# Shaping an antibody against an Acetobacter CI repressor

The target was a CI repressor from Acetobacter, or possibly one domain of it. The binder was an antibody Fv, and the site it faced was a mostly helical patch with a short glycine turn.

Target sequence: MKEAVVDRAIKLAGGPTELARRLNIKAPSIHSWRKIPPKRVLAVAEITGIAPWELRPDLYPTPKTLTGTLLADPQIQIEGELA

Starting design: VH: EVQLVQSGAEVKKPGASVKVSCKASGYTFTSYIIYWVRQAPGQGLEWIGEIYPPNGNTNFNEKFKSRATLTVDTSTSTAYLELSSLRSEDTAVYYCARSPAMAYWGQGTLVTVSS VL: DIQMTQSPSSLSASVGDRVTITCKASQNVKEYVAWFQQKPGKAPKGLIYSADILRSGVPSRFSGSGSGTDFTLTISSLQPEDFATYYCQQSWSEYKTFGQGTKVEIK

Modelled complex:
């Protein structure tokens, strides 16, 4: 039902209630996701560190270089790495 | 480097209020949830509640809901816990922590409530 | 509220031992359990979240497993710096809850 990347995003966010709060939506909305909604892709990418083209390859093309072609921060990890 | 630096220890009398601060640095303050957790001496960890800084939305453990207030000041990247009507049972170390899943913790603030 | 019950409450072990701590939730929390280490006088430190994701910088001797109601933290070869109290925590619900803790002591 859900695409695998949706489950991975929820897992990396630490759970559906934590993801919902950071997206300012209700957790039941996330339970209904089969794909990341188009308007949520960039926010979910920032929260999880999953690139937009991995979340929704149908909406975001893989860049020819990994050095910031998309203007989004080229860092994949949204949170700073633990030392 | 992500850091959460909390205000210093407090000694209060029963019935008073205390306000603990948690100053964040090394990340975008408005992008992450701040949690508050306490630990009474020799006891385990107890979740108090959480706040999401961009909109100020909160959620509380029902035990604290009537006495706890969570606020943020985004201009100083600081979160606050205020706990009112203090009792001796509120003696604890109070921690702030940041999402996801409480990844980063402040150093703790000891609040002692005694007559 | 979802109760989290840890076993054992304490244990004694030697350096090099394999240590297993379990956490049981009172209802299904899927995989949304985190594990924390706390040394006396210090803030807790996150080890694992979402059952099995090791946080960056945490030694690979730590691992987590489980889903639903039964969760396990494993230390494959105990080191001197691992003597601490360990807590599980569920983050499935809007109300976060911790286990009561497991103290790991030197034998």
């Amino acid at each position: 039902m859900k695409e695998a990347v949706v489950d991975r995003a929820i897992k990396l966010a630490g759970g559906p209630t934590e993801l919902a709060r950071r997206l300012n939506i209700k957790a039941p909305s996330i339970h209904s996701w089969r794909k990341i909604p188009p308007k949520r892709v960039l926010a979910v990418a920032e929260i999880t560190g999953i690139a937009p083209w991995e979340l929704r390859p149908d909406l975001y093309p893989t860049p020819k270089t990994l050095t910031g072609t998309l203007l989004a921060d080229p860092q994949i990890q949204i949170e700073g790495e633990l030392a | 480097e992500v850091q959460l630096v909390q205000s210093g220890a407090e000694v209060k009398k029963p019935g008073a209020s205390v306000k603990v601060s948690c100053k964040a640095s090394g990340y975008t303050f408005t992008s992450y949830i701040i949690y508050w957790v306490r630990q009474a001496p020799g006891q385990g960890l107890e979740w108090i509640g959480e706040i999401y800084p961009p909109n100020g939305n909160t959620n509380f453990n029902e035990k604290f809901k009537s006495r706890a207030t969570l606020t943020v000041d985004t201009s100083t990247s600081t979160a606050y816990l205020e706990l009112s009507s203090l009792r001796s049972e509120d003696t604890a170390v109070y921690y702030c922590a940041r999402s996801p899943a409480m990844a980063y913790w402040g150093q703790g603030t000891l609040v002692t409530v005694s007559s | 509220d979802i109760q989290m019950t840890q076993s054992p409450s304490s244990l004694s072990a030697s350096v090099g031992d394999r240590v297993t701590i379990t956490c049981k939730a009172s209802q299904n929390v899927k995989e949304y359990v985190a594990w924390f280490q706390q040394k006396p006088g210090k803030a807790p430190k996150g080890l694992i979240y979402s059952a099995d994701i090791l946080r960056s910088g945490v030694p690979s001797r730590f691992s987590g497993s489980g889903s639903g109601t039964d969760f396990t933290l494993t230390i494959s070869s105990l080191q001197p710096e691992d003597f601490a109290t360990y807590y599980c925590q569920q983050s499935w619900s809007e109300y976060k809850t911790f286990g009561q803790g497991t103290k790991v002591e030197i034998k």

Heavy- and light-chain residues carry the prefixes H: and L:, and target residues have none. Numbering is sequential along each chain. Every structure and binding effect here was computed, and none was observed in an experiment.

In the starting model, the heavy chain faced E18, R21, R22 and N24, while the light chain covered I10, K11, the G14–G15 turn, P16, T17 and H31. Each round mutated the working design, meaning the best so far, and was compared with it.

## Aromatic contacts and the light-chain edge

Round 1 paired Y to I at position H:52 with Y to W at L:32. H:Y52 had rested against R21 and R22 and hydrogen-bonded to the R22 backbone, while L:Y32 had covered I10, G14, G15 and P16. The pair was predicted to be severely damaging and was dropped. No reliable binding pose emerged. Isoleucine lacks tyrosine's flat ring and hydroxyl, and tryptophan may have crowded the turn, but either could have been responsible.

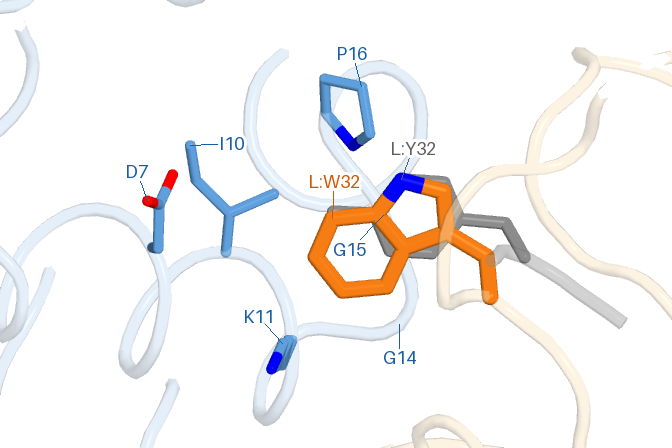
Y to W at L:32 beside I10, K11 and G14 to P16, with the old side chain gray, the new one orange and target residues blue. These views use one predicted model apiece and draw its polar contacts as dashes; the text counts only contacts that most of the models share.

Round 2 made A to E at H:103 and S to I at L:56, where neither original residue had a lasting hold on the target. The mutations were predicted to be tolerated, with no real gain, and were not kept. The replacements also stayed out of steady contact, which probably explains the indifference.

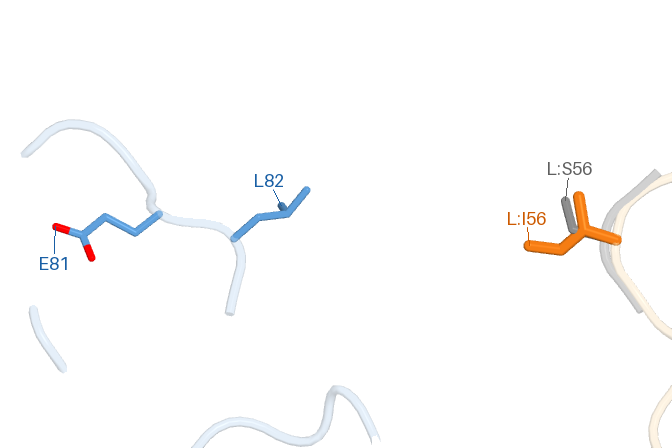
S to I at L:56, shown with E81 and L82.

Round 3 changed Y to I at L:49, R to A at L:55 and K to R at L:96. The framework residue L:Y49 had leaned on G14, L:R55 had made no steady contact, and L:K96 had grazed T17. This combination was expected to help, and it became the working design.

L:I49 now lay against L12, a natural match of aliphatic side chains, while L:A55 stayed clear of the target. L:R96 hydrogen-bonded to T17, although it brought positive charge close to R21. Nearby, L:E94 gained a salt bridge to R21, perhaps offsetting that repulsion. The new contacts seem to have outweighed the loss of the H:N55 bond to N24 and the L:Y32 contact with G14, but no single mutation could be credited.

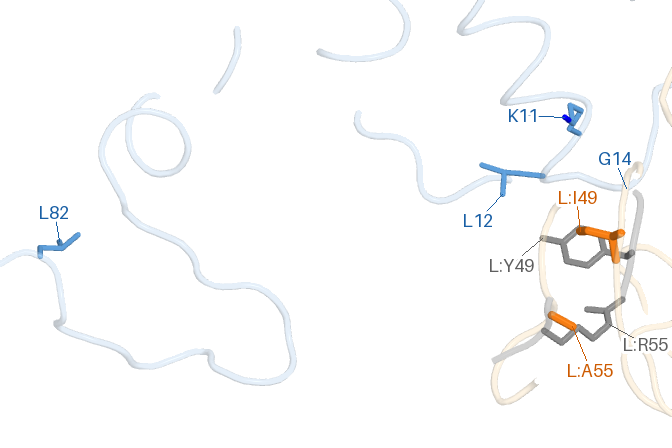
Y to I at L:49 and R to A at L:55, with K11, L12, G14 and L82.

In round 4, the only mutation was W to Y at L:92, where tryptophan had sat against P16 and H31. The swap was predicted to be roughly neutral, so tryptophan stayed. Tyrosine touched the same residues, suggesting that either aromatic ring could cover this surface.

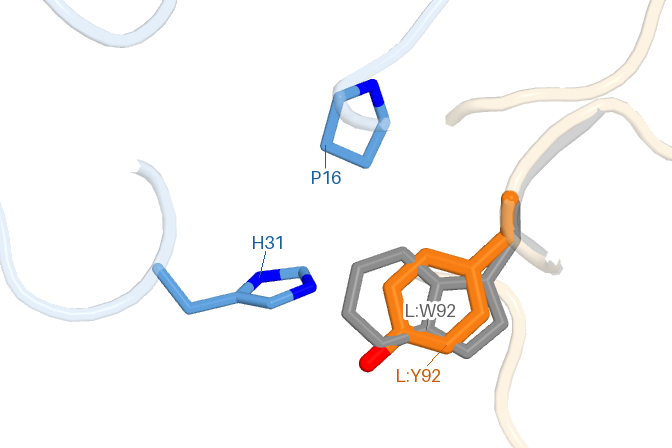
W to Y at L:92, next to P16 and H31.

## The charged residues around R21 and K11

Round 5 combined N to D at H:55, D to A at L:52 and E to Q at L:94. H:N55 had only brushed N24. L:D52 had formed a salt bridge with K11, and L:E94 had formed one with R21 while resting on T17. The set was predicted to be damaging and was discarded.

Both bridges disappeared, L:Q94 scarcely reached T17, and H:D55 remained marginal at N24. H:E50 also lost its packing against R21, though H:N57 gained a backbone hydrogen bond to that arginine. Removing acidic partners from a positively charged surface was the likeliest cost.

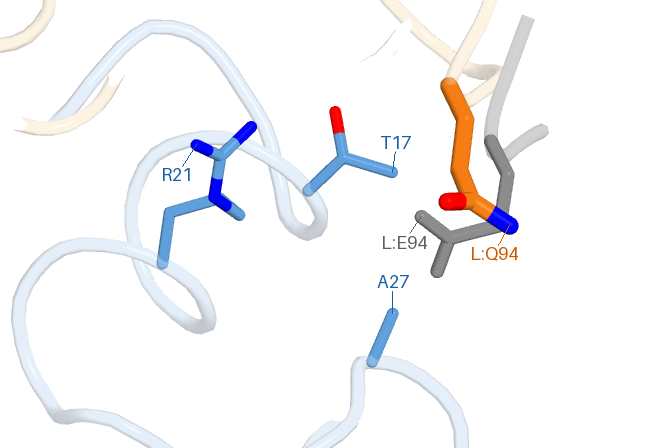
E to Q at L:94, with T17, R21 and A27.

Round 6 brought E to D at H:50, T to P at H:58 and S to D at L:50. H:E50 had lain against R21 in a salt bridge, H:T58 had skimmed R21, and L:S50 had touched K11 and hydrogen-bonded to its backbone. Together they were expected to hurt badly, and none was retained. The complex could not be modelled with confidence. A shorter acid may have fallen short of R21, proline may have strained the strand, or aspartate may have been a poor neighbor for a backbone carbonyl.

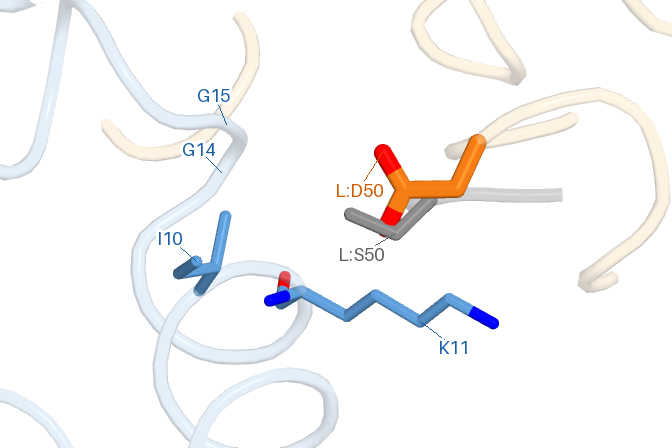
S to D at L:50, with I10, K11, G14 and G15.

Round 7 introduced Y to A at H:35, S to Y at H:99 and E to T at L:94. H:Y35 had hydrogen-bonded to E18, H:S99 had lightly touched E18 and R22, and L:E94 had engaged T17 and R21. The prediction was heavily damaging, so the working design stood. With no dependable pose to inspect, lost polar contacts and crowding at H:99 were both plausible causes.

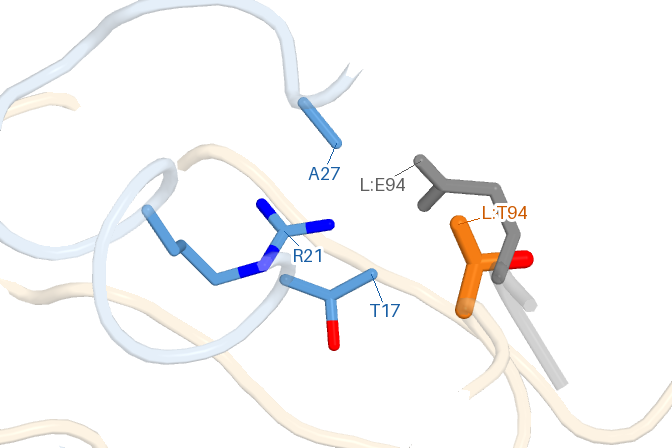
E to T at L:94, with T17, R21 and A27.

Round 8 stayed within the light chain: E to L at L:31, S to R at L:93 and E to R at L:94. L:E31 had rested on K11, the L:S93 backbone had bonded to T17, and L:E94 had paired with R21. This variant was expected to hurt binding greatly and was set aside. It yielded no trustworthy pose. Trading acids away and adding arginines probably worked against the positive charges of K11 and R21.

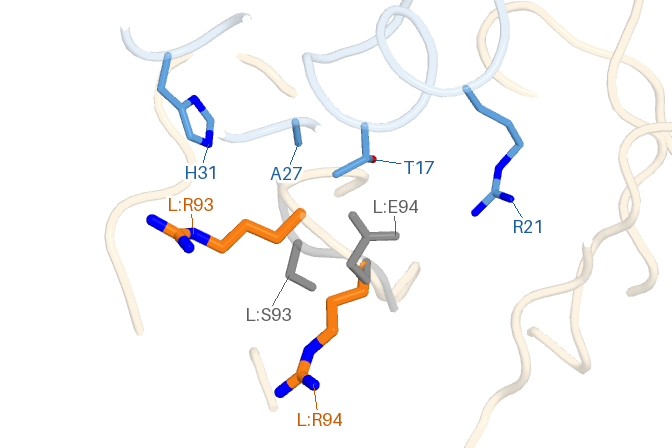
S to R at L:93 and E to R at L:94, laid onto the earlier design's pose, with T17, R21, A27 and H31.

## The glycine turn and the helix carrying E18

Round 9 joined S to H at H:99 with Y to D at L:32. The serine had been at the fringe of E18 and R22, and the tyrosine had spread across I10, K11, G15 and P16. These mutations were predicted to be very damaging and were not carried forward. Their placement on the target was uncertain. Aspartate would be a poor substitute for a ring on a largely nonpolar patch, and histidine may have needed too much room.

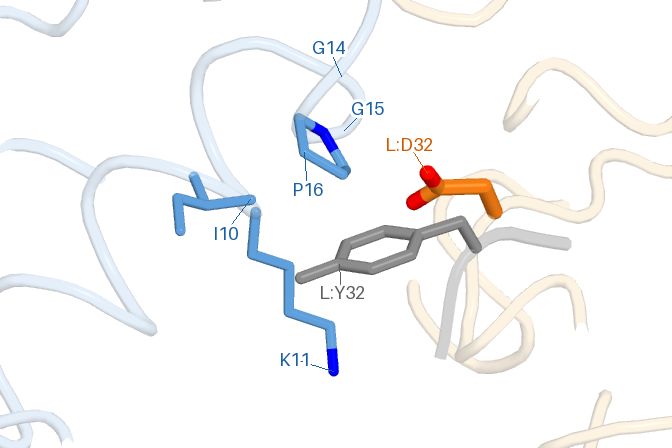
Y to D at L:32, facing I10, K11 and G14 to P16.

Round 10 made Y to A at H:35 by itself, at the residue that had hydrogen-bonded to E18. It was expected to hurt, and tyrosine was retained. Alanine made no steady contact, which pointed to the value of a long side chain delivering a hydroxyl to the carboxylate. The setback was smaller than in round 7, so the other mutations there had probably added to the harm.

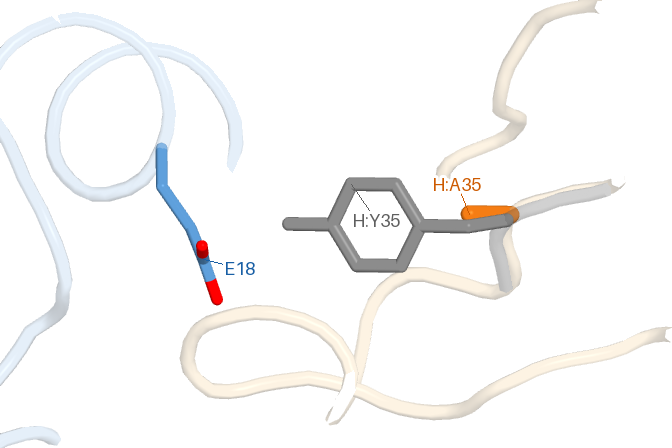
Y to A at H:35, shown with E18.

Round 11 was another single mutation, I to T at H:33, where isoleucine had nestled against E18, R21 and R22. The change was predicted to be damaging and went no further. Threonine kept only a glancing contact with R22. Long charged side chains have nonpolar stems, and the larger, greasier isoleucine apparently covered them better.

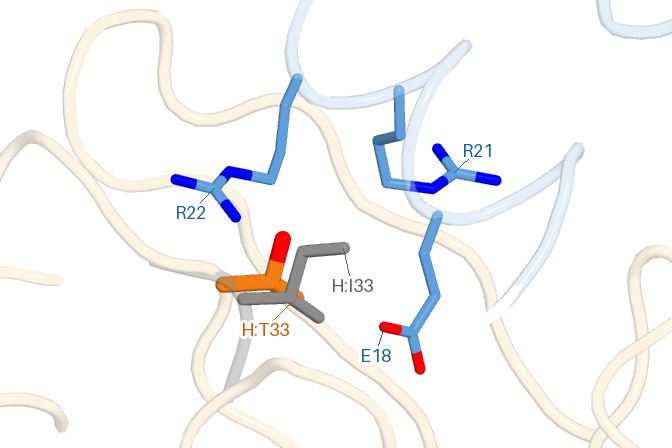
I to T at H:33, among E18, R21 and R22.

Round 12 tried Y to F at L:32 and R to Y at L:96. L:Y32 had covered I10, K11, G15 and P16, while L:R96 had bonded to T17 close to R21. The pair was expected to hurt and was not adopted.

L:F32 preserved the packing, but L:Y96 touched T17 without a hydrogen bond. L:E94 lost both T17 and its R21 salt bridge, the backbone bond to T17 shifted from L:S93 to L:W92, and H:N59 moved against R21. Disruption around L:96 looked the likelier cause, though the missing L:32 hydroxyl could have mattered too.

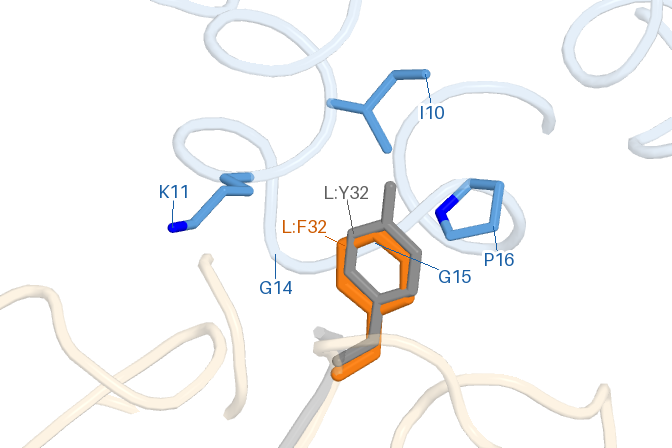
Y to F at L:32, against I10, K11 and G14 to P16.

Round 13 comprised E to Y at L:31, I to L at L:49 and R to K at L:96. The old residues had contacted K11, L12 and T17, respectively. The result was predicted to be strongly damaging, leaving the working design as it was. No convincing pose was found, so contacts could not explain the loss. Lysine at L:96 had supported a pose in the starting design, making it an unlikely sole cause.

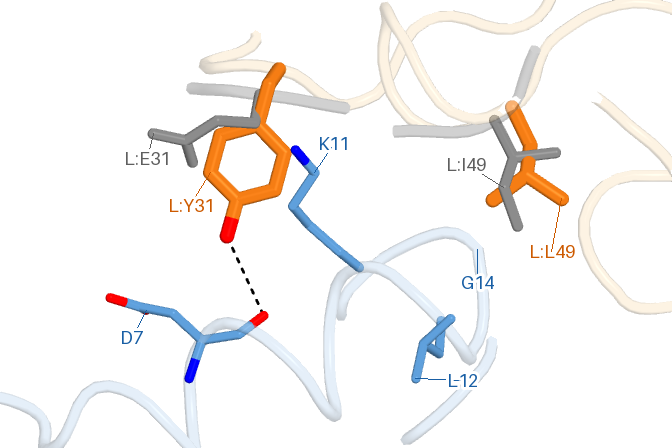
I to L at L:49 and E to Y at L:31, with D7, K11, L12 and G14.

## The loops facing T17, E18 and R22

Round 14 changed S to N at L:91. Serine had hydrogen-bonded to the G14 backbone and, through its own backbone, to T17. The mutation was predicted to be advantageous and entered the working design. Asparagine kept the G14 bond and reached E18, touching it and forming a hydrogen bond. The longer amide seems to have repaid the loss of the backbone bonds from L:91 and L:S93 to T17.

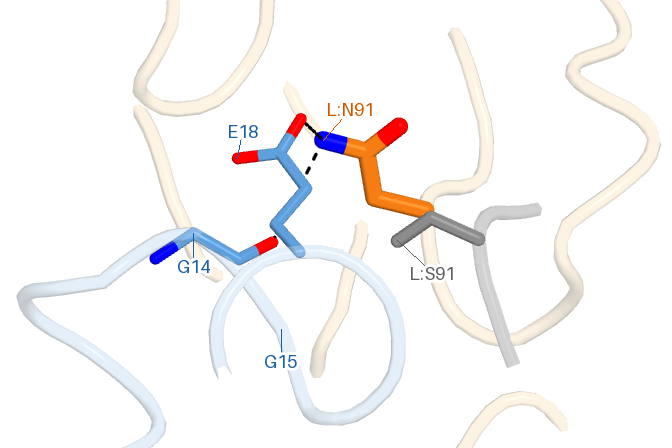
S to N at L:91, with G14, G15 and E18.

Round 15 coupled Y to H at H:32 with S to N at L:93. H:Y32 had by then been resting on R22 and E81, while L:S93 had only a faint contact with T17. The pair was expected to help, and both were kept. H:H32 held R22 but let go of E81, and L:N93 restored the backbone hydrogen bond to T17. Asparagine may have favored a suitable loop shape, although the two contributions were not separated.

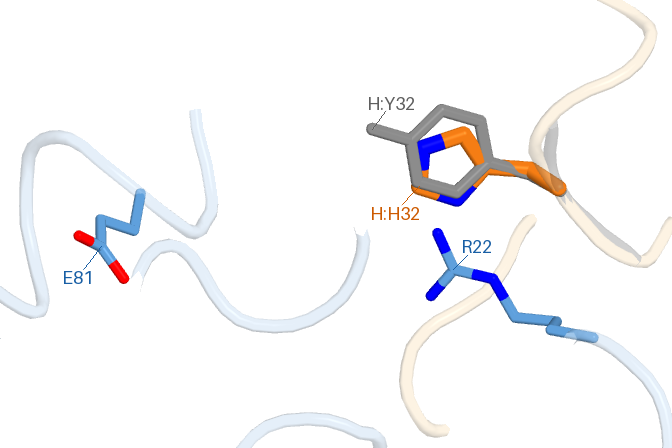
Y to H at H:32, with R22 and E81.

Round 16 made S to K at H:99 and Y to L at H:104. The serine had just reached R22, and the tyrosine had no consistent target contact. A severely damaging effect was predicted, and both were rejected. No credible pose remained. Lysine may have crowded or repelled R22, or losing the tyrosine may have unsettled the loop.

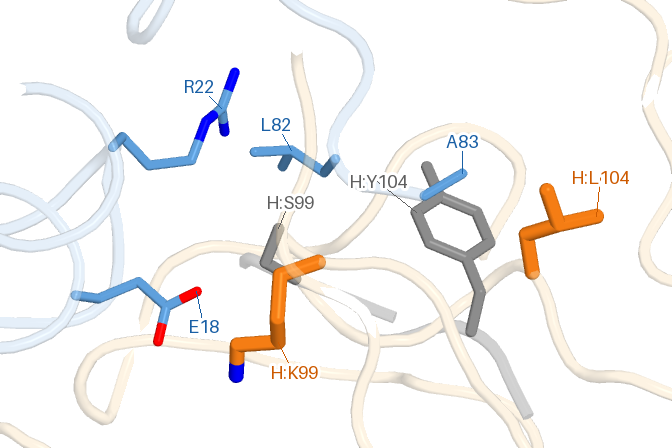
Y to L at H:104 and S to K at H:99, with E18, R22, L82 and A83.

## The interface as a whole

The best design came from round 15 and carried H:H32, L:I49, L:A55, L:N91, L:N93 and L:R96. It was predicted to bind far better than the start, with a confidently modelled interface.

Final design: VH: EVQLVQSGAEVKKPGASVKVSCKASGYTFTSHIIYWVRQAPGQGLEWIGEIYPPNGNTNFNEKFKSRATLTVDTSTSTAYLELSSLRSEDTAVYYCARSPAMAYWGQGTLVTVSS VL: DIQMTQSPSSLSASVGDRVTITCKASQNVKEYVAWFQQKPGKAPKGLIISADILASGVPSRFSGSGSGTDFTLTISSLQPEDFATYYCQQNWNEYRTFGQGTKVEIK

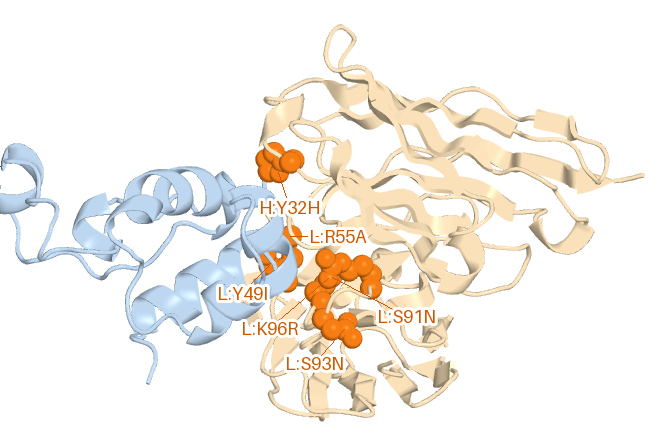
The final complex, with the target pale blue, the binder pale orange and side chains that differ from the start as orange spheres.

The predictions favored surrounding E18, R21 and R22 with a hydrophobic side chain at H:33, a hydrogen-bonding tyrosine at H:35 and rings at H:32 and H:52. They also favored acidic partners for the target's positive charges: H:E50 and L:E94 for R21, and L:D52 for K11. Support was most direct at H:33 and H:35, which were mutated alone.

On the light-chain side, the preferred design placed tyrosine at L:32 over the turn, isoleucine at L:49 against L12, serine at L:50 by the K11 backbone, and an aromatic ring at L:92 on P16 and H31. T17 took hydrogen bonds from L:R96 and the L:N93 backbone. Asparagine at L:91 was favored on its own, although its contacts were not among the steady ones in the final model.

The predictions argued against trimming H:33 or H:35, removing the acids facing K11 and R21, or enlarging H:S99. The last two warnings came only from combined mutations, but every variant that replaced L:E94 fared worse, and every one with a larger residue at H:99 fared far worse.